# Nanobody variants against a cyclic nucleotide-binding domain protein

The target was a cyclic nucleotide-binding domain-containing protein from Actinomycetota, and the sequence used may represent just one domain of it. The site spanned several strands and adjoining loops, where hydrophobic side chains lay among histidines and acidic residues.

Target sequence: MRGRDNYLDHLARVPMFSACSKKELEKIGRASDEIHVDTGHVLVEEGKPGHEFFLILDGTANVLRNGRKIATLGRGQYFGELSLLDRGPRSATVKAATDLDVLVLGQREFGGVLDSVPALSRKLLAAMASRLRAADTKALAH

Starting nanobody (VHH): QVQLQESGGGLVQPGGSLRLSCAASGTIRPLLFMGWYRQAPGKERELVASIFGESGLNYAESVEGRFTISRDNVKNTLYLQMNSLKPEDTAMYYCRDLRTLSWGQGTQVTVSS

Folding the sequences together gives this model.
Amino acid sequence: MRGRDNYLDHLARVPMFSACSKKELEKIGRASDEIHVDTGHVLVEEGKPGHEFFLILDGTANVLRNGRKIATLGRGQYFGELSLLDRGPRSATVKAATDLDVLVLGQREFGGVLDSVPALSRKLLAAMASRLRAADTKALAH
Amino acid sequence: QVQLQESGGGLVQPGGSLRLSCAASGTIRPLLFMGWYRQAPGKERELVASIFGESGLNYAESVEGRFTISRDNVKNTLYLQMNSLKPEDTAMYYCRDLRTLSWGQGTQVTVSS
């Protein structure tokens, strides 16, 4: 079983946390849980409510919409954030393609971490902007 | 650190129902990230149902609509309600805490006419 110190070392290697100080990593570690799920485990389901943010620490997951695979997520990538930001239902299904280790933040903890760890907030905003630009390019091509 | 004990298994006819329980002890913690797994003879353990956080419920396709996972955080107990049981549901059933990776000892479910 993983210890708290090992978990914090694991977090320090995540690219999204690259600008975080040791104290900021400790805040994230206290607010989050690491869970392990097996291949095939569904972590979020399209159209259903959800109150958790997930960041992949190891392994890969498939993103499905309307039953069709639309992306693969790997180490350092995240999902579940839209439901926490806009309070809407899950926008896609995310299913483990391999065994996964993931960081999980509940809704309250996610908000608290964003408030107290500005470096993370900026990284998340940049990642969301990148996703938005990709979606706009696709829409303009139609 | 958490200890898990399953109960409620038994022999049942096809179409019958059982309710499995998983009691947690050794610590008082919310059962936020829990799963039920099963292992049939000669097969690997497979996920049956999971609870993620406050509202995330997930089911294997083979049991969706027939099984319901739930929990009681006051009693520190996870449940699996199994309806419309089929012979292919015969297995040893385990609960698992996905944070500590703890397993229970299992409870046998046998569905046979």

All structures and binding effects described here came from prediction, and none was measured. Residues are numbered sequentially along each chain, not by an antibody scheme. Each round was compared with the parent sequence, meaning the best design up to that point.

Round 1. E54I replaced a CDR2 glutamate that made a backbone hydrogen bond to target E52. Computed binding went up, and the mutation was carried forward. Isoleucine kept that bond and packed against target H51. Among other shifts, binder S55 gained a hydrogen bond to the backbone of target P49, while binder R96 lost its salt bridge to target D38. Added packing and the removal of a negative charge near target E52 probably both helped.

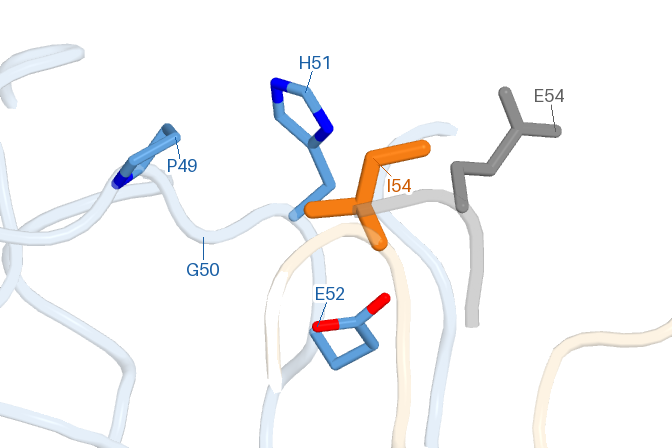
E54I, with the old side chain in gray, the new one in orange, and target P49, G50, H51 and E52 in blue. The close-ups each come from a single predicted structure, whose polar contacts are dashed; the discussion ignores those that don't recur across predictions.

Round 2. F52I changed a CDR2 phenylalanine that lay against target I35, V37, H41, L43 and F54. The modelled interaction got stronger, making F52I/E54I the parent sequence. Isoleucine touched only target I35 and F54, but the pose shifted: binder F33, L47 and R96 regained contacts with target D33, H41 and D38, respectively, while several CDR2 contacts were lost. The smaller side chain may have let the nanobody settle better against the site as a whole.

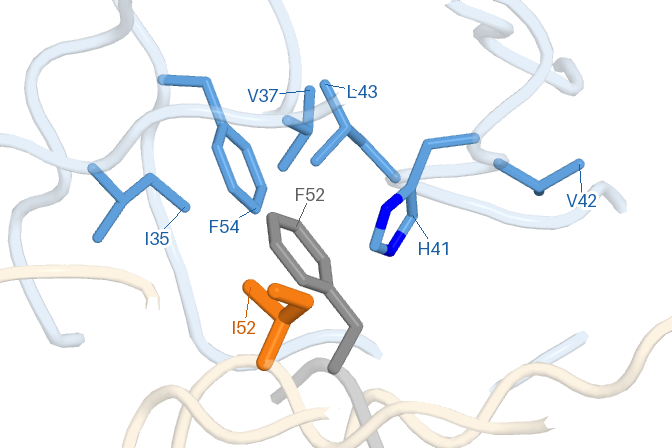
F52I among target I35, V37, H41, L43 and F54.

Round 3. R99L removed a CDR3 arginine that packed against target D33 and formed a salt bridge with it. The calculation strongly disfavored the mutation. Leucine touched target D33 and I35 but could not pair with the acid, and binder R29 lost its own salt bridge to target D33 as well. The cost may have come from disturbing this wider arrangement, and could not be assigned to the charge at binder position 99 alone.

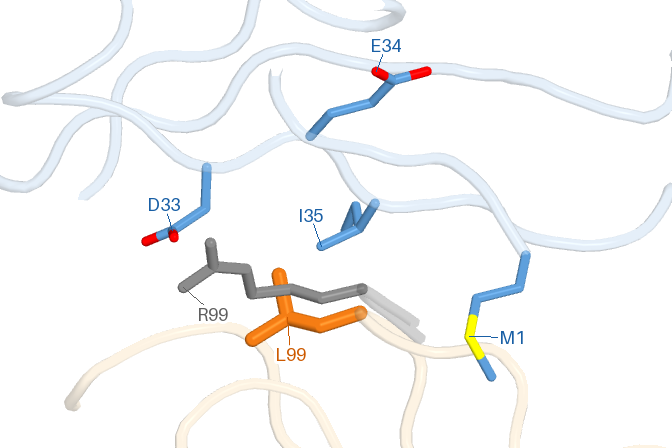
R99L beside target M1, D33, E34 and I35.

Round 4. R96N shortened the CDR3 residue that formed a salt bridge with target D38. Computed binding went down, so arginine stayed. Asparagine made no lasting contact with the target, presumably because it lacked the reach and charge to engage this acidic surface.

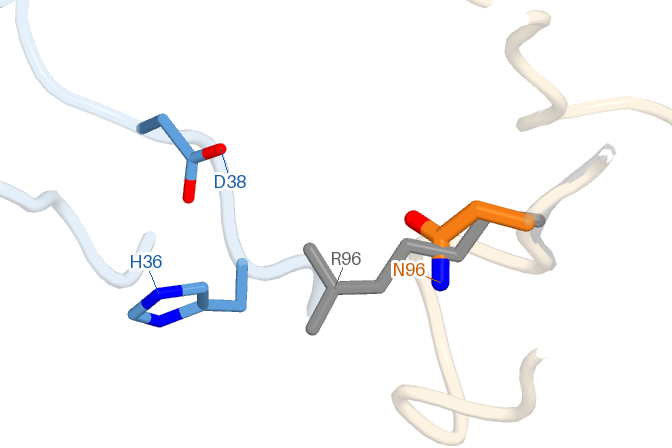
R96N near target H36 and D38.

Round 5. F33L altered a CDR1 phenylalanine resting on the target strand residues D33, I35 and V104. It was predicted to be very harmful and was dropped. Leucine still met target D33 and I35 but no longer reached V104, suggesting that it covered this patch less fully than a broad aromatic ring.

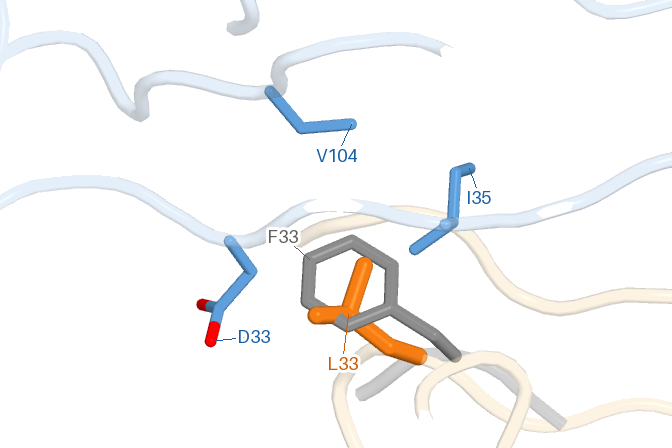
F33L facing target D33, I35 and V104.

Round 6. G56Q added a side chain at a CDR2 glycine that had no persistent contact with the target. The calculation favored it, and the parent sequence became F52I/E54I/G56Q. Glutamine lay along target V42 and L43 and hydrogen-bonded to target E45. Binder I52 and I54 picked up packing on target H41 and H51, respectively, and at target D38 a hydrogen bond from framework Y37 replaced the salt bridge from binder R96. Glutamine likely suited this target loop by offering both a nonpolar stem and a polar tip.

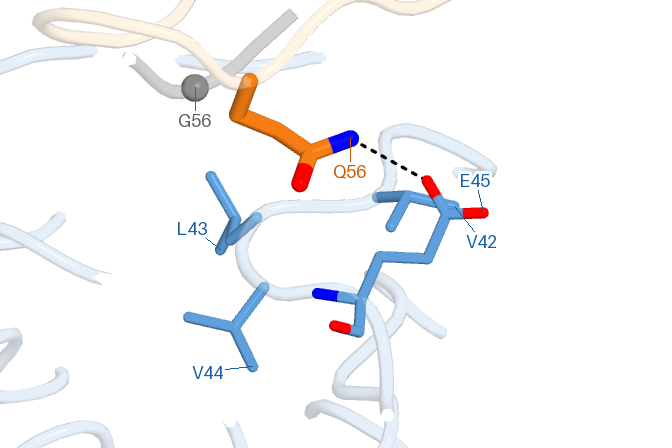
G56Q alongside target V42, L43, V44 and E45.

Round 7. I52Y put an aromatic ring back in CDR2, where isoleucine now touched target H41, L43 and F54. The modelled interaction got much weaker, and isoleucine was retained. Tyrosine packed against target V37 and H41 and hydrogen-bonded to the histidine, but lost contact with L43 and F54. Binder Q56 also lost its bond to target E45. Together with round 2, this suggested that a compact hydrophobic side chain fitted here better than a ring.

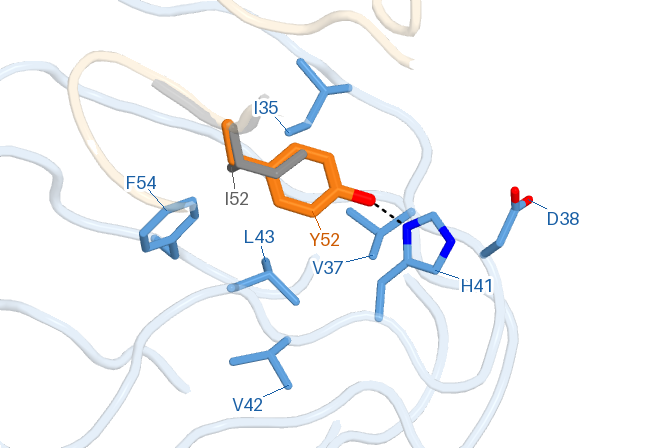
I52Y with target V37, H41, L43 and F54.

Round 8. N58W replaced a CDR2 asparagine that touched target H41 and V42 and hydrogen-bonded to the V42 backbone. This was predicted to be harmful and was not kept. Tryptophan packed against the same two residues without the hydrogen bond, and binder Q56 lost its contacts with target V42 and E45. The large ring apparently gave up a well-placed polar interaction and disturbed a neighbor.

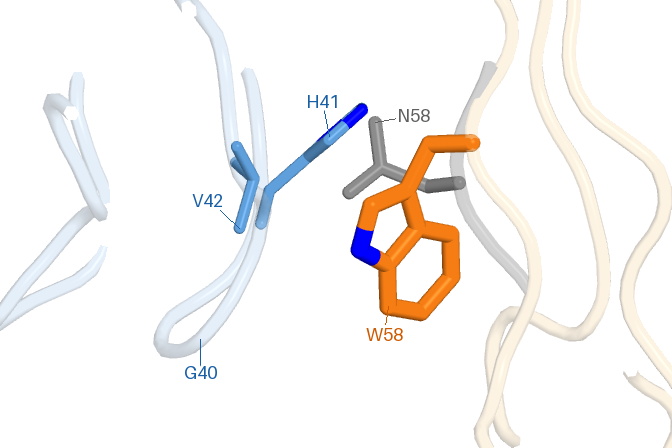
N58W next to target G40, H41 and V42.

Round 9. F33Y added a hydroxyl to the CDR1 ring that covered target D33, I35 and V104. Computed binding was essentially unchanged, and the parent sequence kept phenylalanine. Tyrosine preserved all three contacts, and binder S50 gained packing on target H41. The ring seemed to be what mattered, with the hydroxyl merely tolerated.

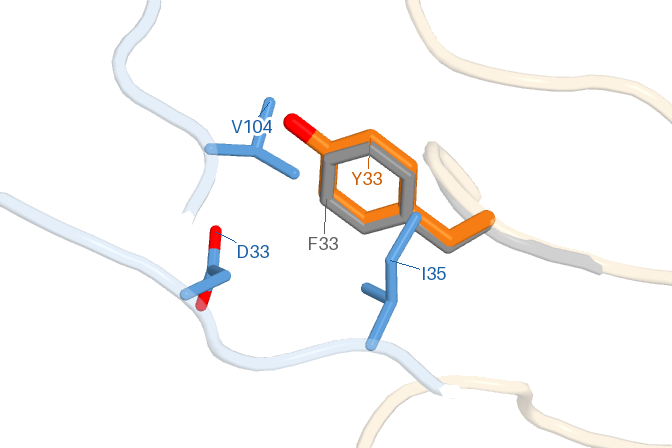
F33Y against target D33, I35 and V104.

Round 10. Q56W exchanged the CDR2 glutamine that lay on target V42 and L43 and hydrogen-bonded to E45. The modelled interaction got weaker, leaving glutamine in place. Tryptophan spread over target V42, L43, V44, E45 and K48 and hydrogen-bonded to the backbone of V42 and L43. Although binder R96 regained its salt bridge, binder I52 and I54 lost their histidine contacts and binder N58 lost its hydrogen bond. Making room for the ring probably cost the rest of CDR2 more than the wider footprint returned.

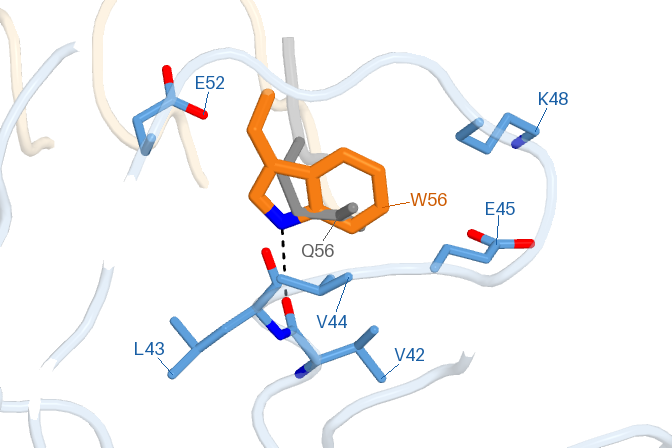
Q56W with target V42, L43, V44, E45 and K48.

Round 11. L98K placed a charge at a CDR3 leucine whose backbone hydrogen-bonded to the backbone of target H36. Computed binding went down sharply, and the mutation was discarded. Lysine formed a salt bridge with target D38, but the backbone bond disappeared. Binder I52 moved off target H41 and L43 onto V37, and binder Q56 lost its bond to target E45. The new charge pair may have drawn the interface out of register.

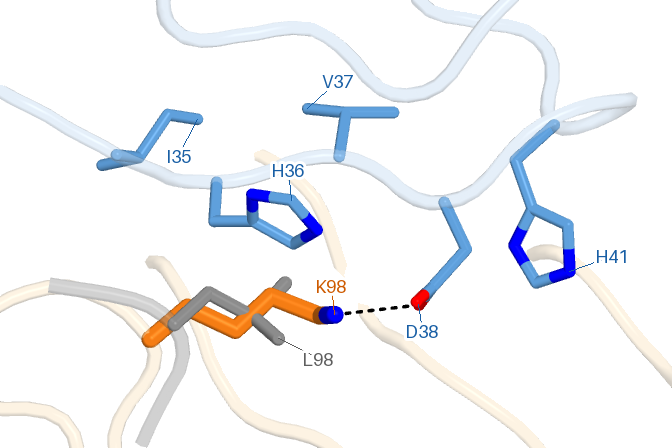
L98K near target I35, H36, V37, D38 and H41.

Round 12. R99I substituted the CDR3 arginine that lay against target D33 and paired with its charge. It was predicted to be harmless but offered no clear gain, so arginine remained. Isoleucine kept the packing on target D33 without a salt bridge, and binder S50 added packing on target H41. That salt bridge therefore appeared dispensable in this parent sequence. The contacts did not fully explain the contrast with leucine, which had been tried before G56Q was present.

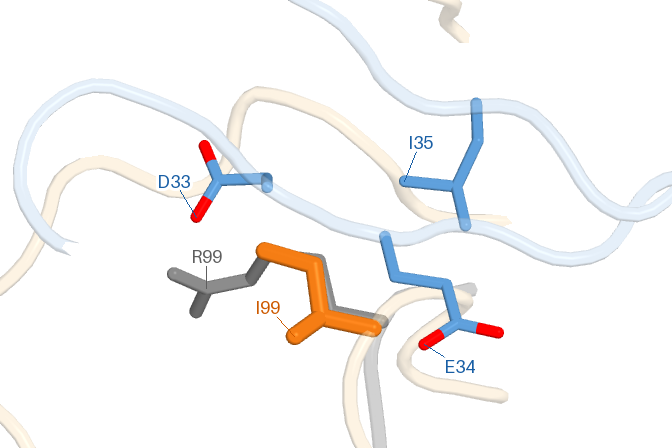
R99I beside target D33, E34 and I35.

Round 13. R99K swapped the same arginine, with its packing and salt bridge at target D33, for another basic residue. The calculation had no real preference, and the parent sequence stood. Lysine reproduced both interactions, consistent with one long, flexible, positive side chain standing in for another.

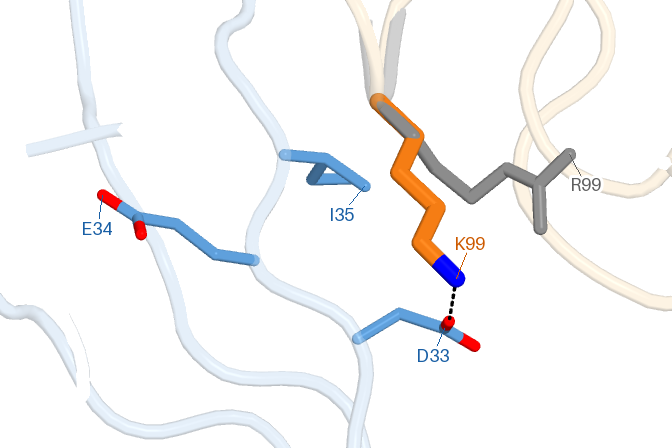
R99K with target D33, E34 and I35.

Round 14. F33L was tried again, now alongside G56Q, at the CDR1 ring that contacted target D33, I35 and V104. The modelled interaction got far weaker, and phenylalanine was kept. Leucine touched only target I35, and binder Q56 lost its bond to target E45. New contacts from binder S55 and L98 evidently did not compensate. The same result in two backgrounds pointed to poor coverage of the patch by leucine.

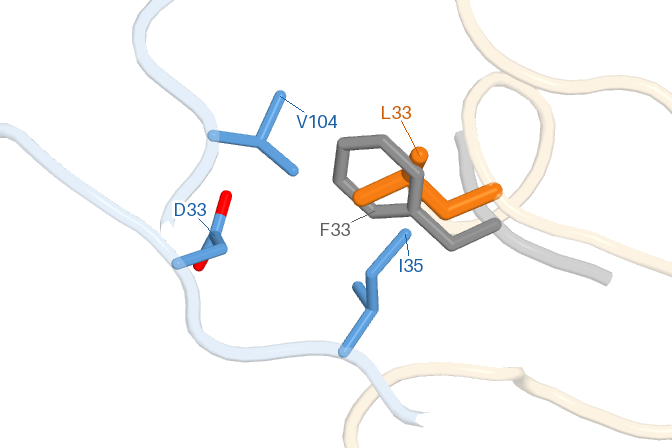
F33L near target D33, I35 and V104.

Round 15. F33M put a flexible side chain in place of that ring on target D33, I35 and V104. Computed binding went down, though less than with leucine, and the mutation was not adopted. Methionine held on to target I35 and V104 but lost D33, while binder L98 gained packing on target I35. Reaching V104 may have limited the damage, without replacing the flat surface of a ring.

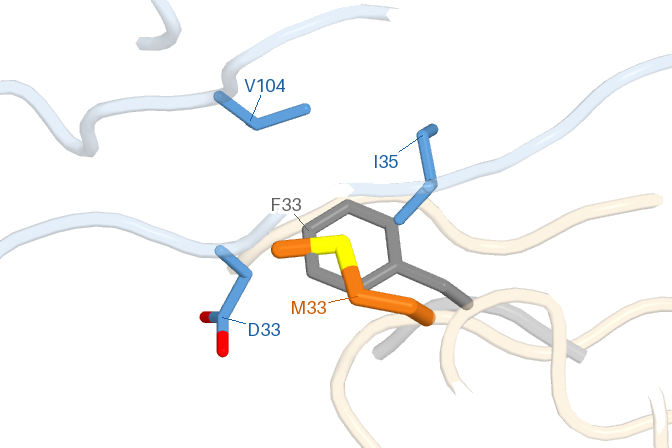
F33M facing target D33, I35 and V104.

Round 16. R99Y introduced an aromatic residue at the CDR3 arginine that packed and formed a salt bridge with target D33. It was strongly disfavored by the calculation and was set aside. Tyrosine touched target M1, D33 and I35 with no salt bridge, and binder I52 lost contact with target L43. Since isoleucine had been tolerated, lost charge alone was an unlikely cause, and the ring's shape or bulk may have interfered with the fit.

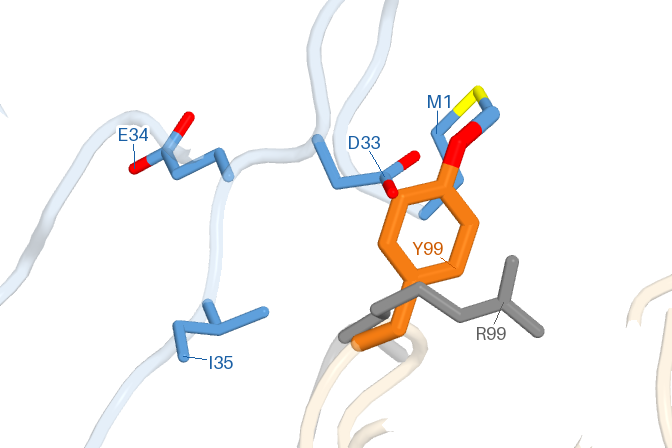
R99Y among target M1, D33, E34 and I35.

The best design overall was F52I/E54I/G56Q, the parent sequence from round 6 onward. Its computed binding was far stronger than that of the starting nanobody, and its interface was predicted with confidence.

Final sequence: QVQLQESGGGLVQPGGSLRLSCAASGTIRPLLFMGWYRQAPGKERELVASIIGISQLNYAESVEGRFTISRDNVKNTLYLQMNSLKPEDTAMYYCRDLRTLSWGQGTQVTVSS

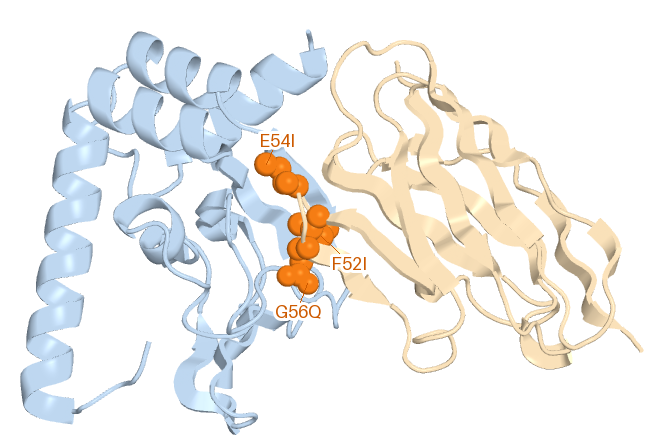
The whole final complex, with the target in pale blue, the binder in pale orange and the F52I/E54I/G56Q side chains as orange spheres.

## What the predictions favored at this target

Binder position 33, CDR2 and CDR3 carried most of the modelled interface. At position 33, the predictions favored phenylalanine or tyrosine spanning target D33, I35 and V104. In CDR2 they favored a compact hydrophobic isoleucine at 52 against target H41, L43 and F54, and isoleucine over glutamate at 54, beside target H51 and E52. Amide side chains were preferred at binder 56 and 58, where glutamine and asparagine combined packing with hydrogen bonds to target E45 and the V42 backbone.

In CDR3, the predictions favored keeping L98, with its backbone bond to target H36. They also preferred arginine to asparagine at binder 96, although its salt bridge came and went and was absent from the final model. Binder position 99 accepted arginine, lysine or isoleucine.

The binder substitutions predicted to be worth avoiding were leucine or methionine at 33, aromatic rings at 52, tryptophan at 56 or 58, lysine at 98, and leucine or tyrosine at 99. Extra packing or a new salt bridge at one position was generally disfavored when it came at the expense of the hydrogen bonds to target H36, V42 or E45.